Scientist: The target is a bacterial pyridoxamine 5'-phosphate oxidase family protein: MQQKILSFLQSQHFMAIATVSPENKPQVATMLYVIDQDFNIYFATHSSARKATNIAQNNAVALVIWEHNNLSIQIEGVADAVTNPQELQTTLQKLADAASGVPNFYPPVLRMPGQDYALFKVATQTCRYIDLKDENMKGYSAVVNEIKF

The starting minibinder is: MSAKEKLEKLYKEEVELFKKDLKENGFTVKEAKKIYKKYKKRGKKALQKISEKSDNPIKGAKLFFHIAVKLFAKFRLIVDSKMTEEERKEFDQ

Folding the sequences together gives this model.
């Protein structure tokens, strides 16, 4: 099951990610992401974006990745800025690859002036999922399953 | 010429080459899709080579990402402008 979840997450391109404002209010945005073998999720945003400000003061994040009538994956974790130059270079190349595979992709970051990106790594703490295609699940296994990291 | 100026120049050159190849050889959706994939791959590789020569590896990586995604979006706009809605659905398969 964990490998099935990882394969699904690698096949998707977008997440809805929630961050917490300085006023303790939730804020959500759609983000292009990539994921590694250890369930670390990476995304890039402009350094002046609300997400970047929110993470700097409260790094707790939640996100969902889903496909209608297939899987719904809910992840909770902590986000930290990537500062290692090699990790940043490698990951931005992977994000460019992911962007190249998405039809009609116009990320909001391209509409902002400048190129001052912050790259974030989300270390997954919990992964909850609902497998909507399992026709042998009599309802109880399709409710919620949880993996802790 | 700075790495940023080289990347911006390459962006403009690749856009014009893509337009020309698409006009001359992209008559079917299948042909246009092949050209689109070809130019994304070559453009990414060329931008990566220039960005790796940057004096600042972090700045270089960010410049690469910005220009690469901008280039991919521009290629898609160009292809979309030549297709009907039905053709776009076929293109996305």
């Amino acid at each position: 099951m964990q490998q099935k979840i990882l394969s699904f997450l690698q096949s998707q391109h977008f997440m809805a990610i929630a961050t917490v404002s300085p006023e303790n209010k939730p804020q959500v945005a759609t983000m292009l992401y990539v994921i590694d073998q250890d369930f670390n999720i990476y995304f890039a945003t402009h350094s002046s974006a609300r997400k970047a400000t929110n993470i700097a003061q409260n790094n707790a994040v939640a996100l969902v990745i889903w496909e209608h009538n297939n899987l719904s994956i809910q992840i909770e974790g902590v986000a930290d800025a990537v500062t290692n130059p090699q990790e940043l270079q490698t990951t931005l190349q992977k994000l460019a690859d992911a962007a190249s595979g998405v039809p009609n992709f116009y990320p909001p970051v391209l509409r902002m002036p400048g190129q001052d990106y912050a790259l974030f790594k989300v270390a997954t703490q919990t992964c909850r999922y609902i497998d909507l295609k399992d026709e042998n699940m009599k309802g109880y296994s399709a409710v919620v399953n949880e993996i802790k990291f | 010429m700075s790495a940023k100026e080289k990347l911006e120049k390459l962006y403009k050159e690749e856009v014009e080459l893509f337009k020309k190849d698409l006009k001359e050889n992209g008559f079917t959706v299948k042909e246009a899709k092949k050209i689109y994939k070809k130019y994304k791959k070559r453009g990414k590789k060329a931008l990566q080579k220039i960005s790796e020569k940057s004096d600042n590896p972090i700045k270089g990586a960010k410049l690469f990402f910005h220009i690469a995604v901008k280039l991919f979006a521009k290629f898609r706009l160009i292809v979309d402008s030549k297709m009907t809605e039905e053709e776009r659905k076929e293109f996305d398969q």

Colleague: Every structure and outcome here is a model's prediction, and none comes from an experiment.

Scientist: The first trial makes F72->L and R76->K in binder helix 3. F72 rests on target A96 and S100, and R76 on target P103 and N104. Do the edits leave binding intact?

Colleague: No, they impair predicted binding, so the start remains the working design. The variant has no reliable pose to read contacts from. The smaller side chains may fit less well, but either edit could be responsible.

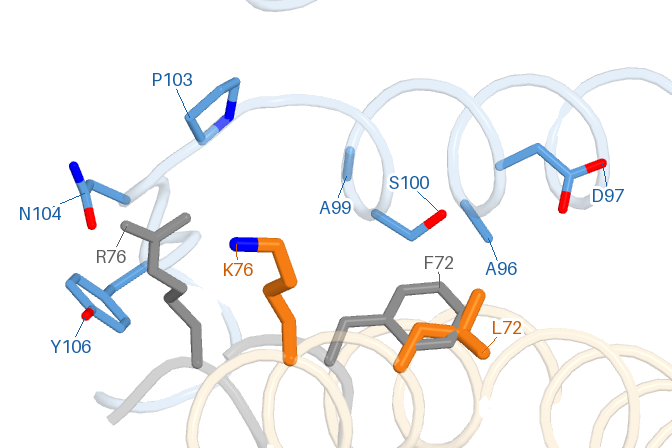
F72->L and R76->K near target A96, S100, P103 and N104, with old side chains gray, new ones orange and target residues blue. Dashes in these pictures mark polar contacts in a single prediction; the text counts only contacts that most of the models share.

Scientist: Next come A61->S and F65->M. A61 touches target Q89, while F65 sits among target A44, L92, L95, A96 and Y117. Do these weaken the interaction?

Colleague: Yes, the modelled interaction weakens greatly, and the binder's placement becomes uncertain. Flexible methionine may fill that hydrophobic pocket less well than a ring, though serine could contribute.

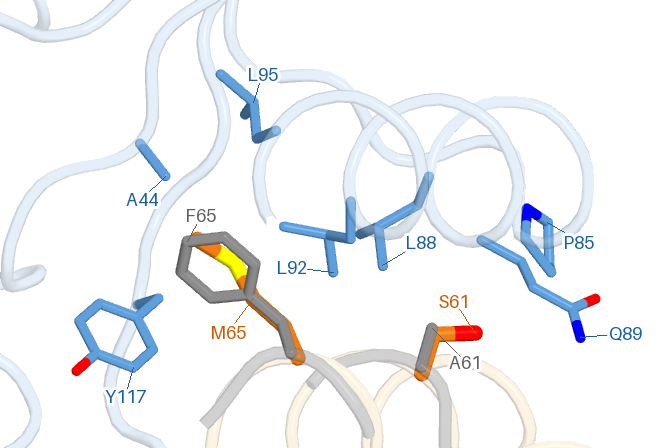
F65->M and A61->S near target A44, Q89, L92, L95 and Y117.

Scientist: Binder H66 contacts target Q115 and hydrogen-bonds to target Y117, and binder K70 grazes target L110. Would H66->N with K70->V be considered affinity-maturing?

Colleague: No, predicted affinity erodes severely, with no dependable pose. Asparagine may fail to reproduce histidine's packing and hydrogen bond, but its effect cannot be separated from valine's.

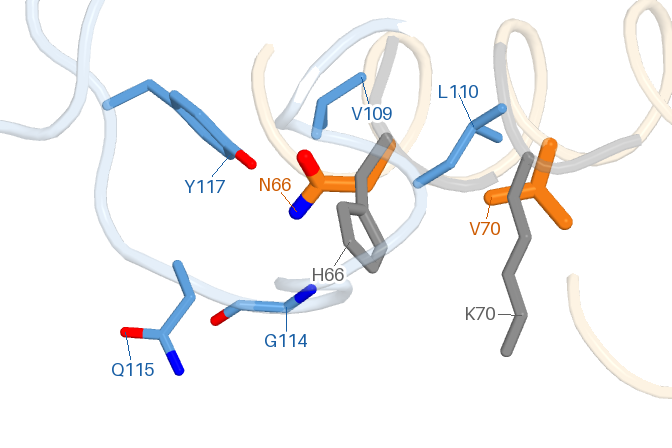
H66->N and K70->V near target L110, Q115 and Y117.

Scientist: E14, in binder helix 1, has no lasting target contact. Does E14->Q leave binding intact?

Colleague: Yes, predicted binding is essentially untouched, and the edit is not kept. Q14 also stays off the target, probably why removing the charge matters little. Elsewhere, binder D92 gains a hydrogen bond to target N104, without evident benefit.

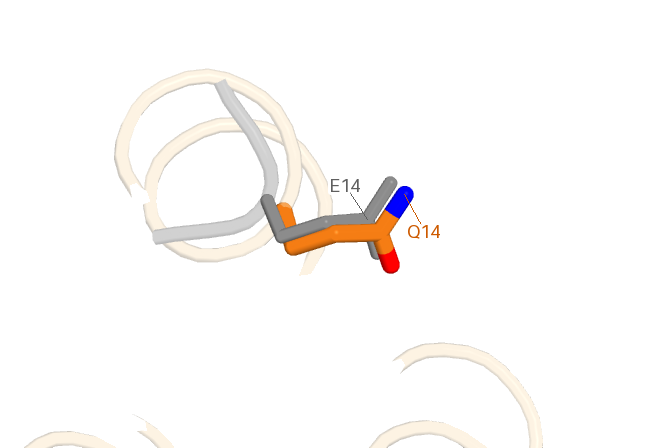
E14->Q, with no target residue close enough to draw.

Scientist: Binder K62 lies against target L88 and Y117, forming a salt bridge with target D116 and a hydrogen bond to the Y117 backbone. Does K62->R weaken the interaction?

Colleague: Yes, the computed interaction weakens. Arginine retains both polar links but loses the packing. Binder A61 gains target L88, while binder K40 stops packing against target S100. Preserving charge is apparently not enough here.

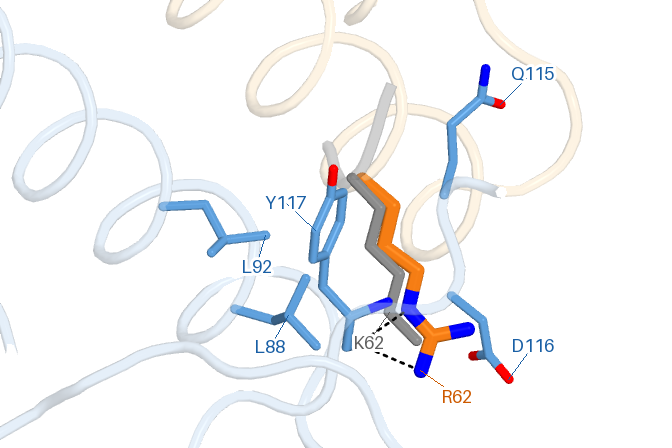
K62->R near target L88, D116 and Y117.

Scientist: I58, in binder helix 3, touches target P85. Would I58->V mature affinity?

Colleague: No, predicted affinity stays flat, so isoleucine remains. Valine touches target P85 and L88, suggesting that either branched hydrophobic side chain serves.

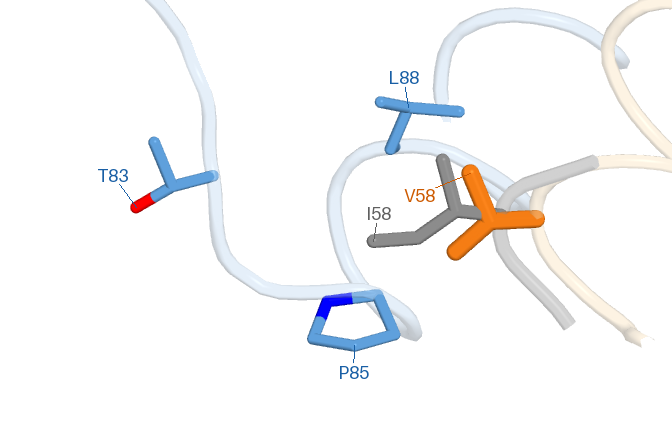
I58->V near target T83, P85 and L88.

Scientist: E52, in binder helix 2, skims target Q89 and Q93, and L77, in helix 3, leans on target Y106. Do E52->V and L77->I leave binding intact?

Colleague: Yes, modelled binding is about the same, and neither is kept. V52 only skims target Q89, and I77 has no consistent contact, so the leucine's contact seems dispensable.

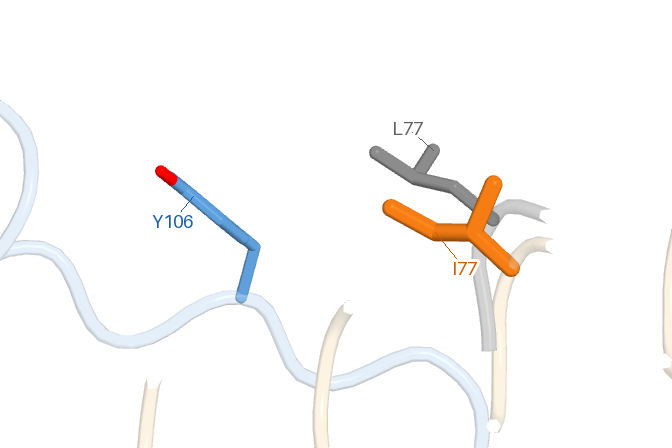
L77->I near target Y106.

Scientist: In binder helix 2, Y36 brushes target S100, while K40 packs against it and hydrogen-bonds to its backbone. Do Y36->F and K40->V weaken the interaction?

Colleague: No, the predicted interaction tightens, and both enter the working design. F36 still brushes S100, and V40 keeps the packing without the hydrogen bond. Less polar side chains may suit this spot, but the contacts neither explain the gain nor assign it to one edit.

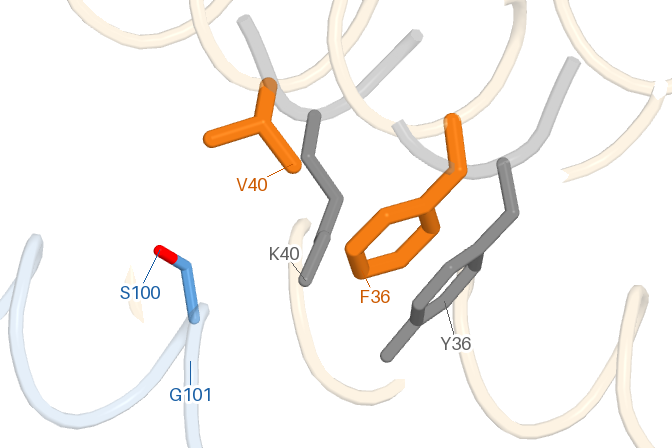
K40->V and Y36->F near target S100 and G101.

Scientist: Binder F65 occupies the pocket around target L92 and L95, and binder D80 hydrogen-bonds to target Y106. Would F65->A with D80->P count as affinity-maturing?

Colleague: No, computed affinity falls steeply, and no trustworthy pose emerges. Alanine probably leaves the pocket empty, while proline could distort helix 3. Either might do the damage.

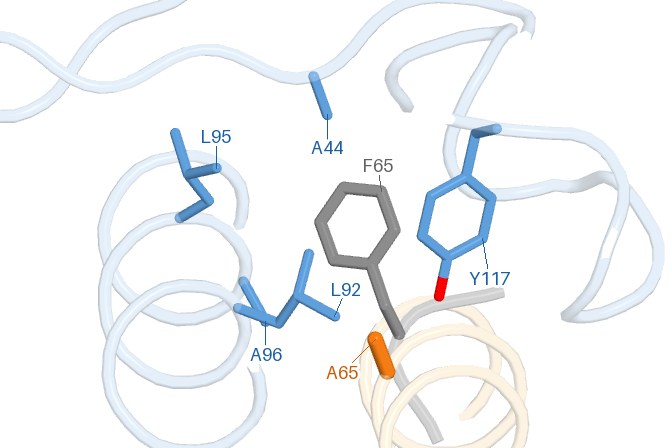
F65->A near target A44, L92, L95, A96 and Y117.

Scientist: Binder L77 meets target Y106, and D92, in binder helix 4, meets target P103. Does binding survive L77->Q and D92->N?

Colleague: Yes, predicted binding hardly changes, and the working design stands. Q77 still meets Y106, N92 only grazes P103, and binder K70 loses its contact with target L110. These positions appear tolerant.

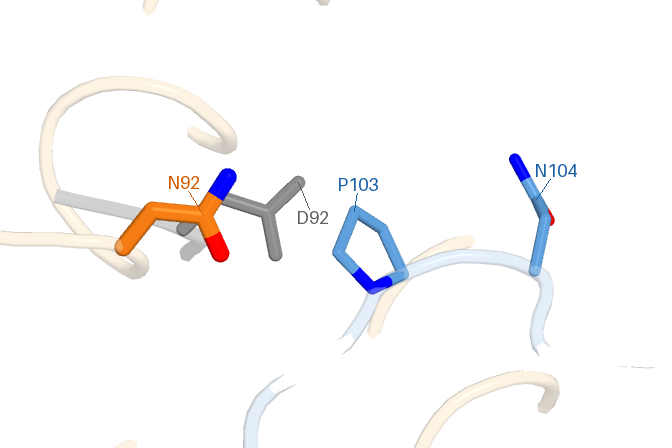
D92->N near target P103 and N104.

Scientist: Now take F65->L and F72->W. F65 fills its hydrophobic pocket, and F72 covers target A96 and S100. Does the pair weaken the interaction?

Colleague: Yes, the modelled interaction is far weaker, and the binder cannot be placed reliably. Leucine may underfill the pocket, tryptophan may crowd the target surface, or both.

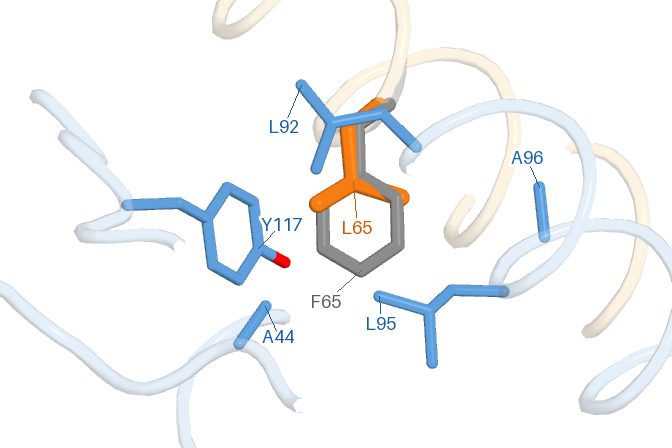
F65->L near target A44, L92, L95, A96 and Y117.

Scientist: I58->V returns, now alongside binder F36 and V40, with I58 still against target P85. Would it mature affinity here?

Colleague: No, expected affinity again stays level, and the edit is dropped. Valine once more reaches target P85 and L88, so an added contact need not bring a gain.

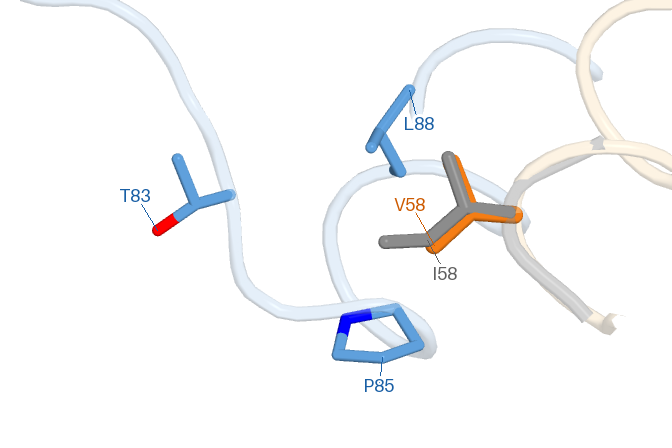
I58->V beside target T83, P85 and L88.

Scientist: Q48, in binder helix 2, rests against target Q93. Does Q48->I leave binding intact?

Colleague: Yes, and it improves predicted binding, so it joins the working design. I48 touches the same residue. A hydrophobic, less flexible side chain may settle better against the methylene groups of Q93 and cost less to remove from water.

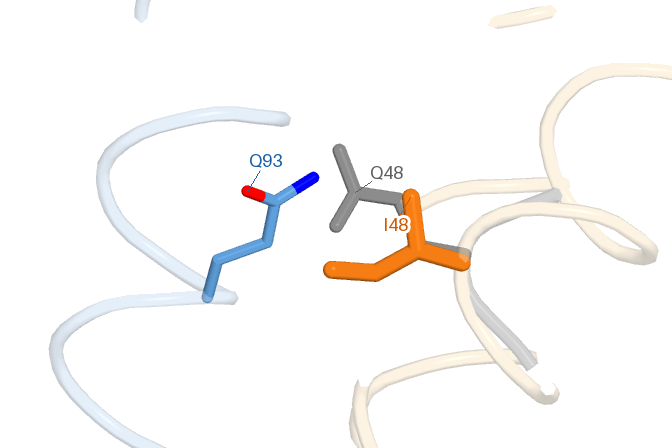
Q48->I near target Q93.

Scientist: Binder I58 contacts target P85, and binder A73 lightly touches target F105, Y106 and L110. Do I58->L and A73->K weaken the interaction?

Colleague: Yes, the predicted interaction weakens sharply. L58 contacts target P85 and L88, and K73 lies against target Y106. Binder S51 gains a hydrogen bond to target Q89, and binder V69 meets target P107. However, binder K62 loses its salt bridge to target D116, and binder F64 loses target A96. The long lysine may shift helix 3, though neither edit is isolated.

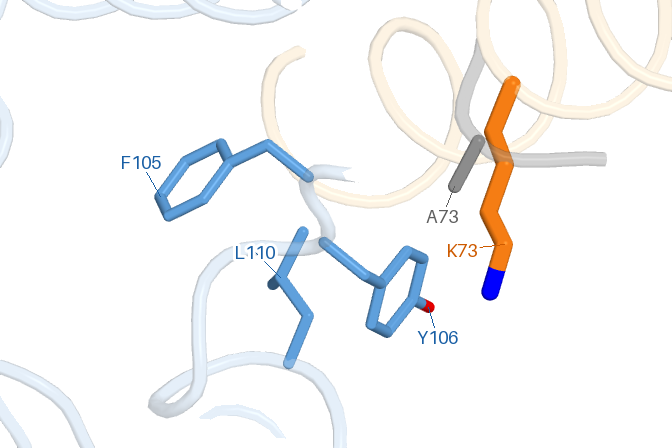
A73->K near target F105, Y106 and L110.

Scientist: Binder K62 touches target L88 and Y117, with its salt bridge and backbone hydrogen bond, and binder D92 touches target P103. Would K62->Y with D92->N be considered affinity-maturing?

Colleague: Yes, predicted affinity matures, and both are kept. Y62 gives up lysine's polar links, but packs against target L88, L92, Y117, A118 and L119 and hydrogen-bonds to the L119 backbone. N92 stays on P103, binder K44 gains target Q93, and binder I58 gains target L88. Broader packing at 62 would fit both this gain and arginine's setback, although tyrosine is never tried alone.

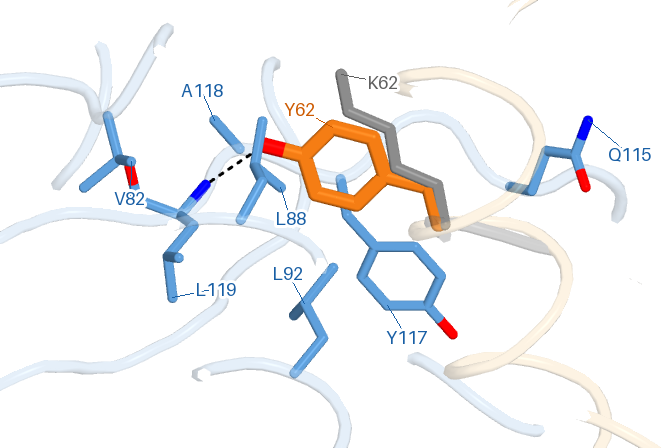
K62->Y near target L88, L92, Y117, A118 and L119.

Scientist: Which design is best overall?

Colleague: The one carrying Y36->F, K40->V, Q48->I, K62->Y and D92->N. It has a confidently modelled interface and is predicted to bind far better than the start: MSAKEKLEKLYKEEVELFKKDLKENGFTVKEAKKIFKKYVKRGKKALIKISEKSDNPIKGAYLFFHIAVKLFAKFRLIVDSKMTEEERKEFNQ

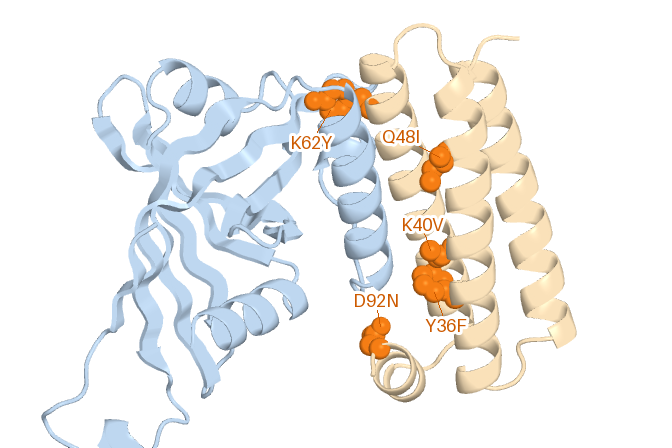
The final complex, with the target pale blue, the binder pale orange and side chains that differ from the start as orange spheres.

Scientist: So what does this target want from a binder?

Colleague: The predictions favor an interface carried by rings on binder helix 3. F65 fills the pocket around target L92 and L95, Y62 lies along the target strand from Y117 to L119, H66 hydrogen-bonds to target Y117 and the G114 backbone, and F72 covers target A96 and S100. On binder helix 2, they favor hydrophobic I48 and the F36 and V40 pair, while K44 keeps a salt bridge to target D97. Binder positions 14, 52 and 77 tolerate the edits tried, and 58 accepts valine.

The predictions argue against arginine at binder position 62. They also caution against shrinking F65, replacing H66 or F72, or putting a long charged side chain at 73, though each of those warnings rests on paired edits.